Designing a minibinder against a SPINDLY-family protein from Shimia

The target is a putative O-linked N-acetylglucosamine transferase of the SPINDLY family, from Shimia.

Target sequence: MTLMKSALAVCLAATIAGPALSAGGGGETPKPKTVVCTDGKVFSESKGKCVVQQDSALTDEDYFKTLRSLAYAGENEAAQELLQLLNDPNSDLALTYWGFTHRRLGDVETGMAYYNKALQQNPDNILARSYMGQAFVEAGRLDLARTQLHEIRTRGGENTWAEASLSEAIKTGTTFNY

Starting binder: DEELQRDAERVIAAARAGDADEEEMAEALKQMMEAFEEPYGKKKMSPVMLSLFRQLMRLYPEYRAALA

Predicted structure:
Amino acid sequence: MTLMKSALAVCLAATIAGPALSAGGGGETPKPKTVVCTDGKVFSESKGKCVVQQDSALTDEDYFKTLRSLAYAGENEAAQELLQLLNDPNSDLALTYWGFTHRRLGDVETGMAYYNKALQQNPDNILARSYMGQAFVEAGRLDLARTQLHEIRTRGGENTWAEASLSEAIKTGTTFNY
Amino acid sequence: DEELQRDAERVIAAARAGDADEEEMAEALKQMMEAFEEPYGKKKMSPVMLSLFRQLMRLYPEYRAALA
């Protein structure tokens, strides 16, 4: 009954203790980047509160912030519900998270197809390259993972999360799982 | 930011002393991921943040392996 090992513990430890992270304008920060909503709601930056899905105030940026948080919490099906609501459902960023969520739901083949589609639209998408590279690590294909790391580095991705996460996954042979 | 850095340093120190648990390390990693992933992952990390991130990424698999 070790419920506390799940992404739920991550949500409990979520530092919604005041908006103390990055969104505070030029001279101040930190404010939390992502407000956690309940009941499937999405935080609207323009309204400053959680609203129902499809509220007319929601932008694709609002949707991406929430769906990314859901995906990282392991709520991949909920993230996919929001992906379906994007105004631009075929952007390379949308395709990237379709790939991520399908992979985490166990459909690695579909996930990889989405990553490749994202890269066809934008070969410089280092986030998709990092996720795809991490999938190669999980599959034991370190040769292919190193190719993606090289691509990240040559496309301006040095010293980014995308580079560091893939580099460490290659070194340890494992990826971060929730 | 400075709060994220302090939290990561605390969790790393606790993990090296054997006092942190898997949930604390996972949370620290997730907070860093959310802070630096951005929509496209292009936000640069300072040398200090890169060092802390790499330390967490190496400690977390070792802690999970030790629990198995």
């Amino acid at each position: 009954m070790t419920l506390m090992k799940s992404a739920l513990a991550v949500c409990l430890a979520a530092t919604i203790a005041g908006p103390a992270l990055s969104a505070g304008g030029g001279g101040e920060t930190p404010k939390p980047k992502t407000v956690v909503c309940t009941d499937g709601k999405v935080f609207s930056e323009s309204k400053g509160k959680c609203v129902v899905q499809q509220d007319s105030a929601l932008t694709d940026e609002d949707y991406f912030k929430t769906l990314r948080s859901l995906a990282y919490a392991g709520e991949n099906e909920a993230a996919q519900e929001l992906l379906q609501l994007l105004n631009d459902p075929n952007s390379d960023l949308a395709l990237t998270y379709w790939g991520f969520t399908h992979r985490r739901l166990g459909d690695v083949e579909t996930g990889m197809a989405y990553y490749n589609k994202a890269l066809q639209q934008n070969p410089d998408n280092i986030l998709a390259r990092s996720y795809m590279g991490q999938a190669f690590v999980e599959a034991g294909r370190l040769d292919l993972a190193r190719t993606q790391l090289h691509e990240i580095r040559t496309r301006g991705g040095e010293n980014t999360w995308a580079e560091a996460s893939l580099s460490e996954a290659i070194k340890t042979g494992t990826t971060f799982n929730y | 930011d400075e709060e994220l850095q302090r939290d990561a340093e605390r969790v790393i120190a606790a993990a090296r002393a054997g006092d942190a648990d898997e949930e604390e390390m996972a949370e620290a990693l997730k907070q860093m991921m959310e802070a630096f992933e951005e929509p496209y992952g292009k936000k640069k990390m300072s040398p200090v943040m890169l060092s802390l991130f790499r330390q967490l990424m190496r400690l977390y698999p070792e802690y999970r392996a030790a629990l198995a």

All structures and binding effects described here were computed, and would need to be confirmed by experiment.

1. The starting binder served as the first template, the design to beat. Leucine 50, which lay in its third helix against target Asn159, was changed to alanine. Predicted affinity was lower, and the replacement was dropped. Alanine made no lasting contact and the binder shifted, so leucine's reach probably helped to seat this helix.

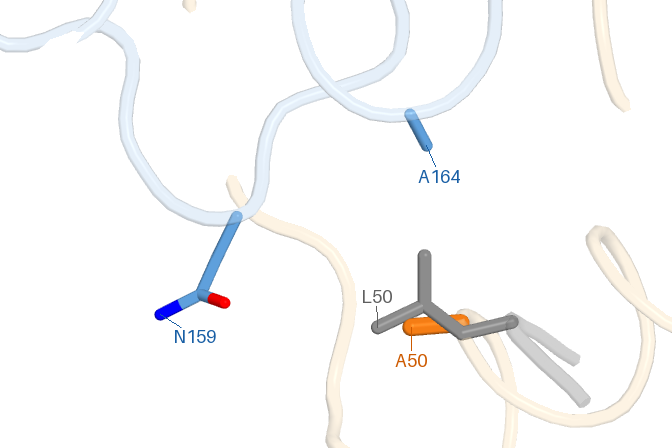
Leucine 50 (gray) to alanine (orange), with target Asn159 and Ala164 (blue). Here and below, any dashes link polar atoms that lie close in one sampled model; only those that persist from model to model count as bonds in the text.

2. Glutamate 34, in the binder's second helix, only grazed target Thr34, Ser69 and Tyr72, and was changed to tyrosine. This made a far better predicted binder, which became the template. The tyrosine packed against target Tyr72, and its backbone hydrogen-bonded to Arg68. In the shifted pose, binder Pro39 also formed a main-chain hydrogen bond with target Ile126. An aromatic ring probably covered this surface better than a carboxylate, which is costly to bury.

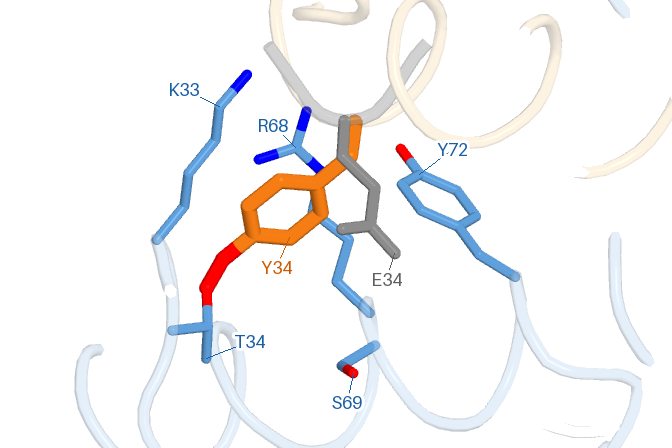
Glutamate 34 to tyrosine, with target Thr34, Arg68, Ser69 and Tyr72.

3. Binder glutamate 27 went to aspartate, tyrosine 34 to threonine and arginine 64 to methionine. The tyrosine had engaged target Arg68 and Tyr72, while Glu27 had no steady partner and Arg64 only brushed target Asn177. The predicted effect was strongly negative, and the template stayed. Threonine scarcely reached the tyrosine's partners, and the other two replacements made no stable contact. Losing the ring was the likeliest cause, though it was not tested alone.

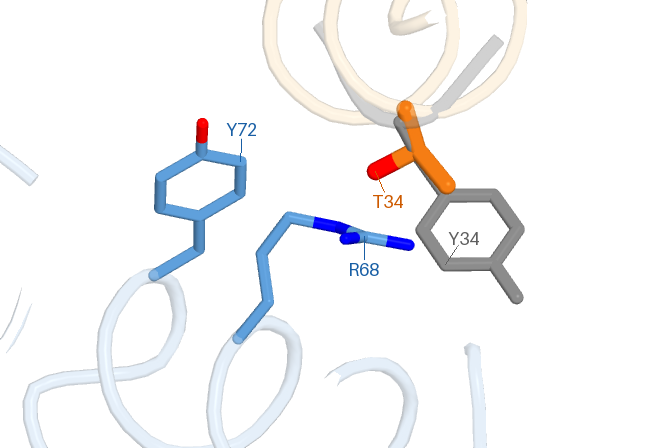
Tyrosine 34 to threonine, with target Arg68 and Tyr72 and the old binder superposed on the new pose.

4. Binder leucine 29, resting on target Phe176, became arginine; tyrosine 34, on Tyr72, became phenylalanine; and tyrosine 40, hydrogen-bonded to Asp92, became leucine. The set was predicted to impair binding greatly and was discarded. Phenylalanine still packed on target Tyr72 and its neighbours, but arginine left Phe176 and leucine lost the bond to Asp92. Those losses may have mattered more than the hydroxyl missing at position 34.

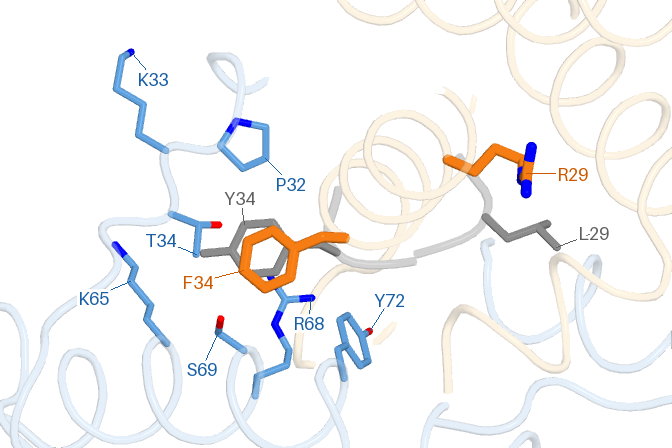
Tyrosine 34 to phenylalanine and leucine 29 to arginine, with target residues including Arg68, Ser69 and Tyr72.

5. Phenylalanine 53 in the binder's third helix, packed against target Trp161, Ala164 and Ser165, was changed to tyrosine. Predicted affinity was essentially unchanged, and the template was retained. The ring kept the same partners, and its hydroxyl apparently found room but no hydrogen bond to the target.

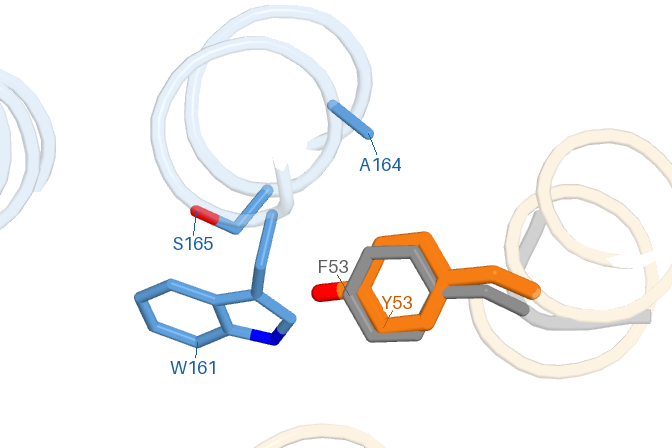
Phenylalanine 53 to tyrosine, with target Trp161, Ala164 and Ser165.

6. Binder arginine 10, glutamate 37 and proline 61 were each changed to lysine. Arg10 and Pro61 had little contact, but Glu37, in the loop after the second helix, formed a salt bridge with target Arg68 and hydrogen bonds with Tyr72, Tyr97 and Tyr131. The result was a poorer predicted binder and was set aside. Lys37 still bonded to target Tyr72 and Tyr131 but lost Arg68 and Tyr97. The charge reversal probably outweighed the new packing of Lys61 on target Thr172 and Thr174.

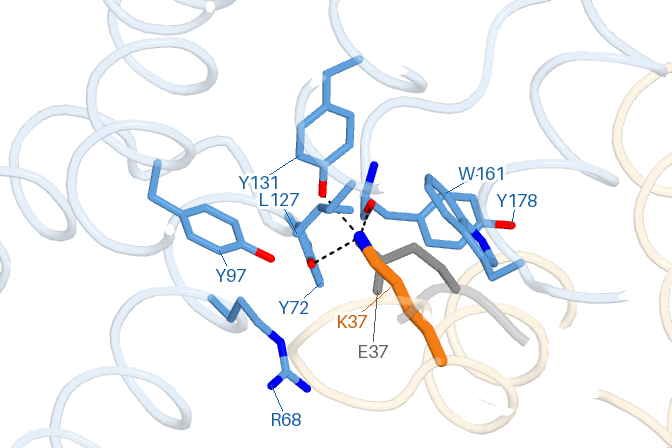
Glutamate 37 to lysine, with target Arg68, Tyr72, Tyr97 and Tyr131.

7. The binder's methionine 33 went to glutamate, glycine 41 to serine and phenylalanine 53 to tryptophan. Met33 had lain among target Tyr72, Trp161 and Tyr178, Phe53 had also packed on Trp161, and Gly41 had only skimmed the surface. Predicted affinity was much lower, so none was kept. Glutamate bonded to target Tyr178 but lost Tyr72, tryptophan traded Trp161 for Glu168 and Phe176, and serine found no partner. Either an acid among aromatic rings or the bulkier ring at 53 could have displaced the binder.

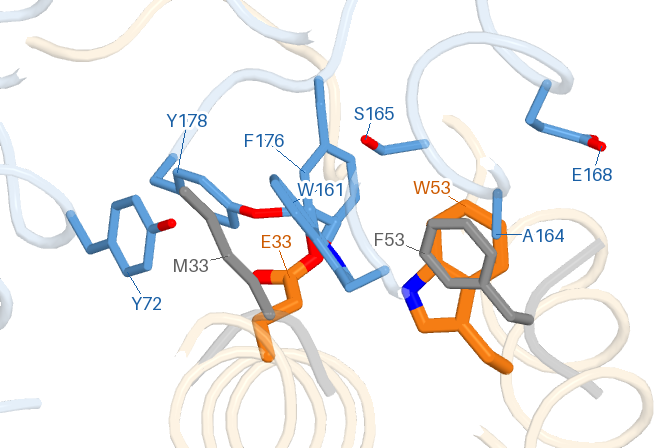
Methionine 33 to glutamate and phenylalanine 53 to tryptophan, with target Tyr72, Trp161, Phe176 and Tyr178.

8. Binder aspartate 7 became phenylalanine, methionine 33 became arginine and glutamate 38 became aspartate. Asp7, in the first helix, had no regular contact, Met33 occupied the target's aromatic pocket, and Glu38 grazed target Ile126 and Leu127. The combination was predicted to improve binding and became the template. Arginine kept methionine's partners, reached target Phe100 and hydrogen-bonded to Tyr131, while phenylalanine packed on Thr29 and Pro30. Asp38 remained marginal. Aromatic rings interact well with arginine's flat, positive tip, but the gain could equally have come from Phe7.

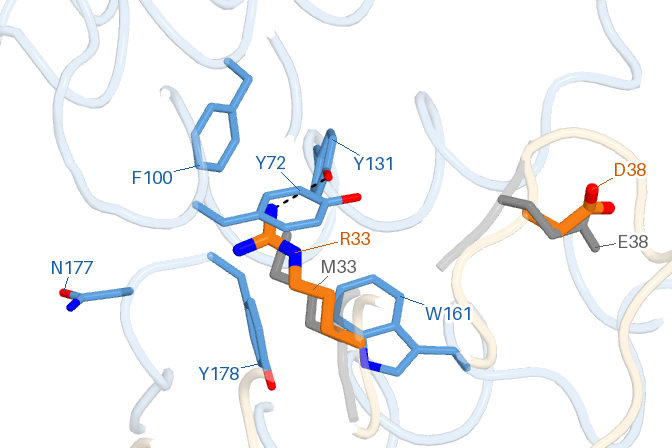
Methionine 33 to arginine and glutamate 38 to aspartate, with target Tyr72, Phe100, Tyr131, Trp161 and Tyr178.

9. Methionine 32, in the binder's second helix and just within reach of target Trp161, was changed to glycine. The predicted effect was negative, and methionine stayed. Little changed at this position, but binder Glu37 lost its bond to target Tyr131 and its packing on Tyr72 and Leu127. Glycine may have loosened the helix that positions it.

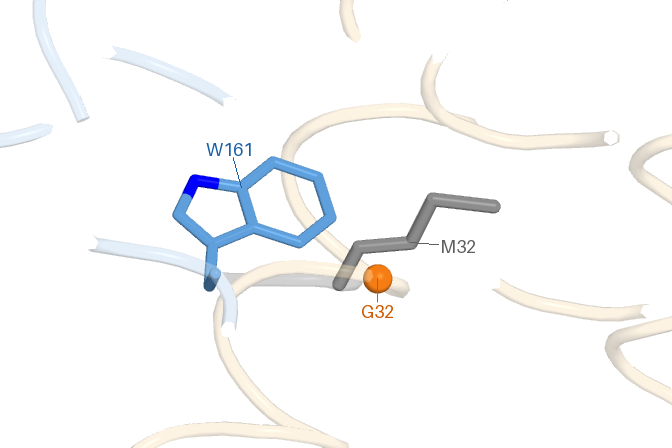
Methionine 32 to glycine, with target Trp161.

10. Binder glutamate 24 went to histidine, lysine 44 to arginine and arginine 54 to asparagine. Glu24 had brushed target Thr29, Lys44 had bonded to the backbone of Gly156 and Glu158, and Arg54 had formed a salt bridge with Glu168. This was a much poorer predicted binder, and the template stood. His24 stayed peripheral, Arg44 lost the bond to Glu158, and Asn54 made no steady contact. Binder Glu37 also parted from target Arg68. Removing positive charge opposite Glu168 plausibly contributed.

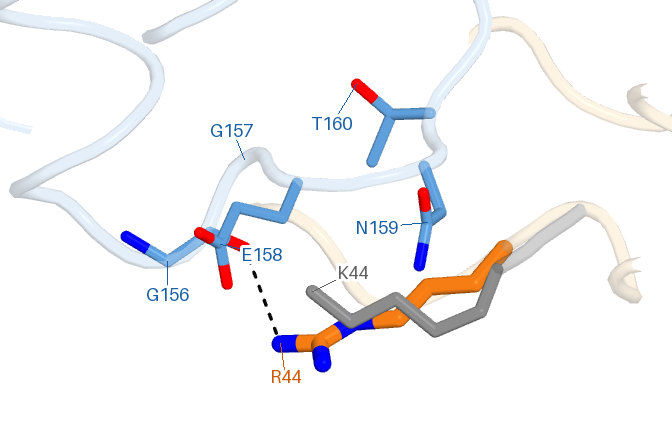
Lysine 44 to arginine, with the target loop from Gly156 to Thr160.

11. Alanine 35, a second-helix residue with no consistent target contact, was changed to glutamate. Predicted affinity was lower, and the replacement was not adopted. The glutamate did form a salt bridge with target Lys33, so the contacts did not explain the result.

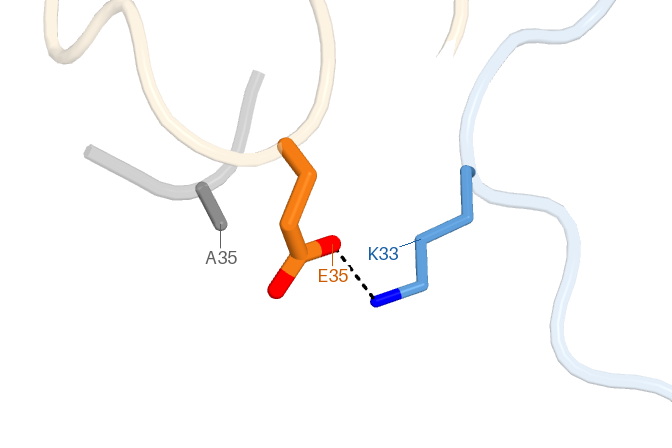
Alanine 35 to glutamate, with target Lys33.

12. Binder glutamate 3, packed on target Pro30, became aspartate; leucine 29, on Phe176, became valine; and arginine 33, in the aromatic pocket, became asparagine. Together they were predicted to impair binding and were dropped. Valine held on to Phe176, but aspartate hardly reached Pro30. Asparagine bonded to target Trp161 while losing Phe100 and Tyr131, and binder Glu37 lost its salt bridge. The shorter side chain at 33 probably filled the pocket less well.

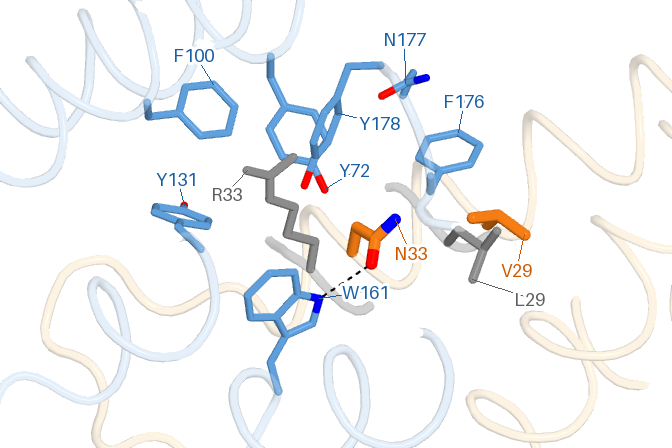
Arginine 33 to asparagine and leucine 29 to valine, with target Phe100, Tyr131, Trp161 and Phe176.

13. The binder's glutamine 31 went to tyrosine, arginine 33 back to methionine and tyrosine 40 to lysine. Their hydrogen-bond partners on the target had been the Pro30 backbone, Tyr131 and Asp92, respectively. Predicted affinity was far lower, leaving the template in place. All of these bonds disappeared. Tyr31 packed around target Pro30, but Lys40 found no partner, even with acidic Asp92 available. Methionine had served in earlier templates, so its return was probably only part of the cause.

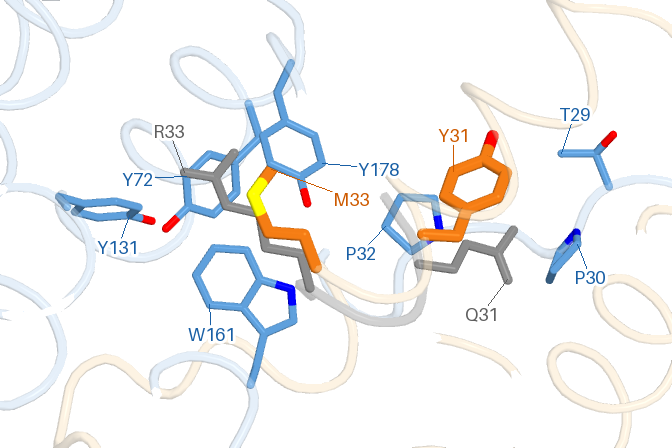
Arginine 33 to methionine and glutamine 31 to tyrosine, with target Pro30, Tyr72, Tyr131 and Trp161.

14. Binder glutamate 37, paired with target Arg68 and bonded to the surrounding tyrosines, was changed to glutamine. The predicted effect was strongly negative, and glutamate was retained. Glutamine kept the packing and the bonds to target Tyr72 and Tyr131, but lost Arg68 and Tyr97. The pose shifted, and binder Arg33, Pro39 and Tyr40 lost hydrogen bonds too. With side-chain size almost unchanged, this pointed to the carboxylate itself as the anchor.

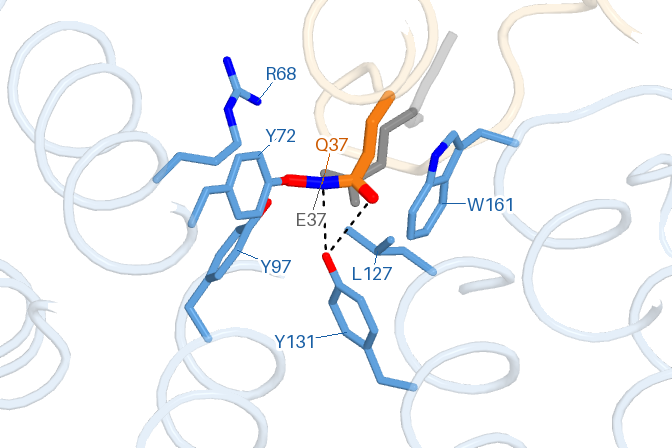
Glutamate 37 to glutamine, with target Arg68, Tyr72, Tyr97 and Tyr131.

15. Binder proline 39 became leucine, tyrosine 40 became valine and arginine 54 became histidine. Pro39 had packed on target Leu93 and Leu127 and bonded to the Ile126 backbone, while Tyr40 had engaged Asp92 and Arg54 had paired with Glu168. A poorer predicted binder resulted, and it was not carried forward. Leucine moved to target Phe64 and Arg68, valine lost Asp92, and histidine offered Glu168 a hydrogen bond in place of a salt bridge. Proline's rigidity may have helped to hold the loop in place.

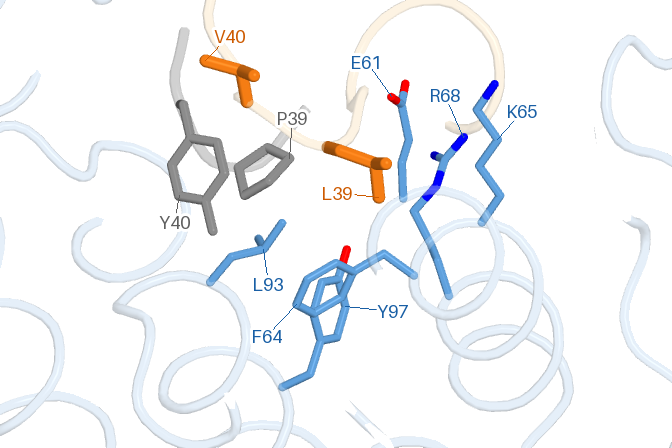
Proline 39 to leucine and tyrosine 40 to valine, with target Phe64, Arg68 and Leu93 and the old binder superposed on the new pose.

16. Proline 61, in the binder's third helix and in only light contact with target Thr174, was changed to histidine. The predicted effect was neutral, and the template remained. Histidine packed on target Thr172 and Thr174 and hydrogen-bonded to the latter, but these contacts at the edge apparently added little.

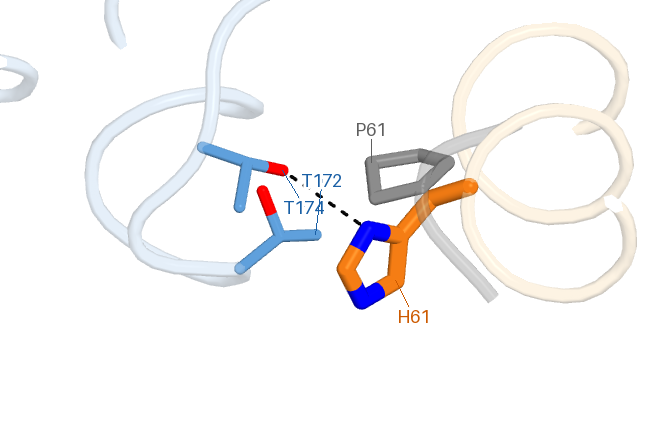
Proline 61 to histidine, with target Thr172 and Thr174.

The best design came from trial 8 and carried Phe7, Arg33, Tyr34 and Asp38. It was a far better predicted binder than the starting design, with a confidently modelled interface.

Final binder: DEELQRFAERVIAAARAGDADEEEMAEALKQMRYAFEDPYGKKKMSPVMLSLFRQLMRLYPEYRAALA

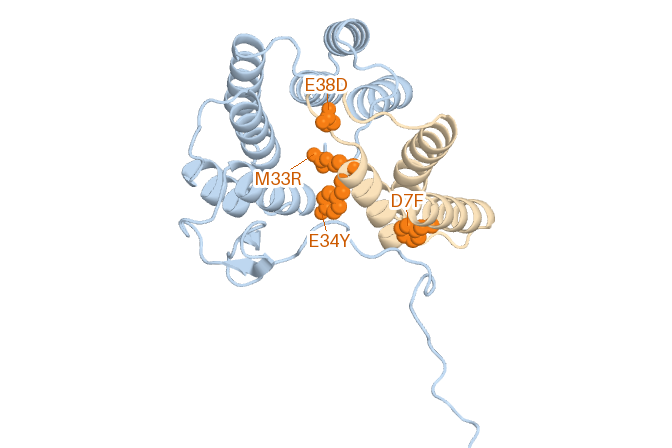
The final complex, with the target in pale blue, the binder in pale orange and the side chains that differ from the start as orange spheres.

The predictions favored, most clearly, a glutamate at binder position 37, facing target Arg68 and its neighbouring tyrosines, and a tyrosine at 34, against Tyr72. Position 33 suited a long side chain in the pocket of target Tyr72, Phe100, Trp161 and Tyr178. The best design had arginine there, although its contribution was never separated from that of Phe7 on target Pro30. The third helix did better with leucine than alanine at 50, and accepted phenylalanine or tyrosine at 53, against target Trp161.

On evidence from combined replacements only, the predictions also favored a hydrophobic residue at 29 for target Phe176, Pro39 and Tyr40 for the surface around Ile126 and Asp92, Lys44 for the Gly156 loop, and Arg54 opposite Glu168. They argued against neutralizing or reversing the charge at 37, shortening the side chains that filled the interface, and placing glycine at 32 or glutamate at 35. An extra polar contact at the rim did not by itself raise predicted affinity.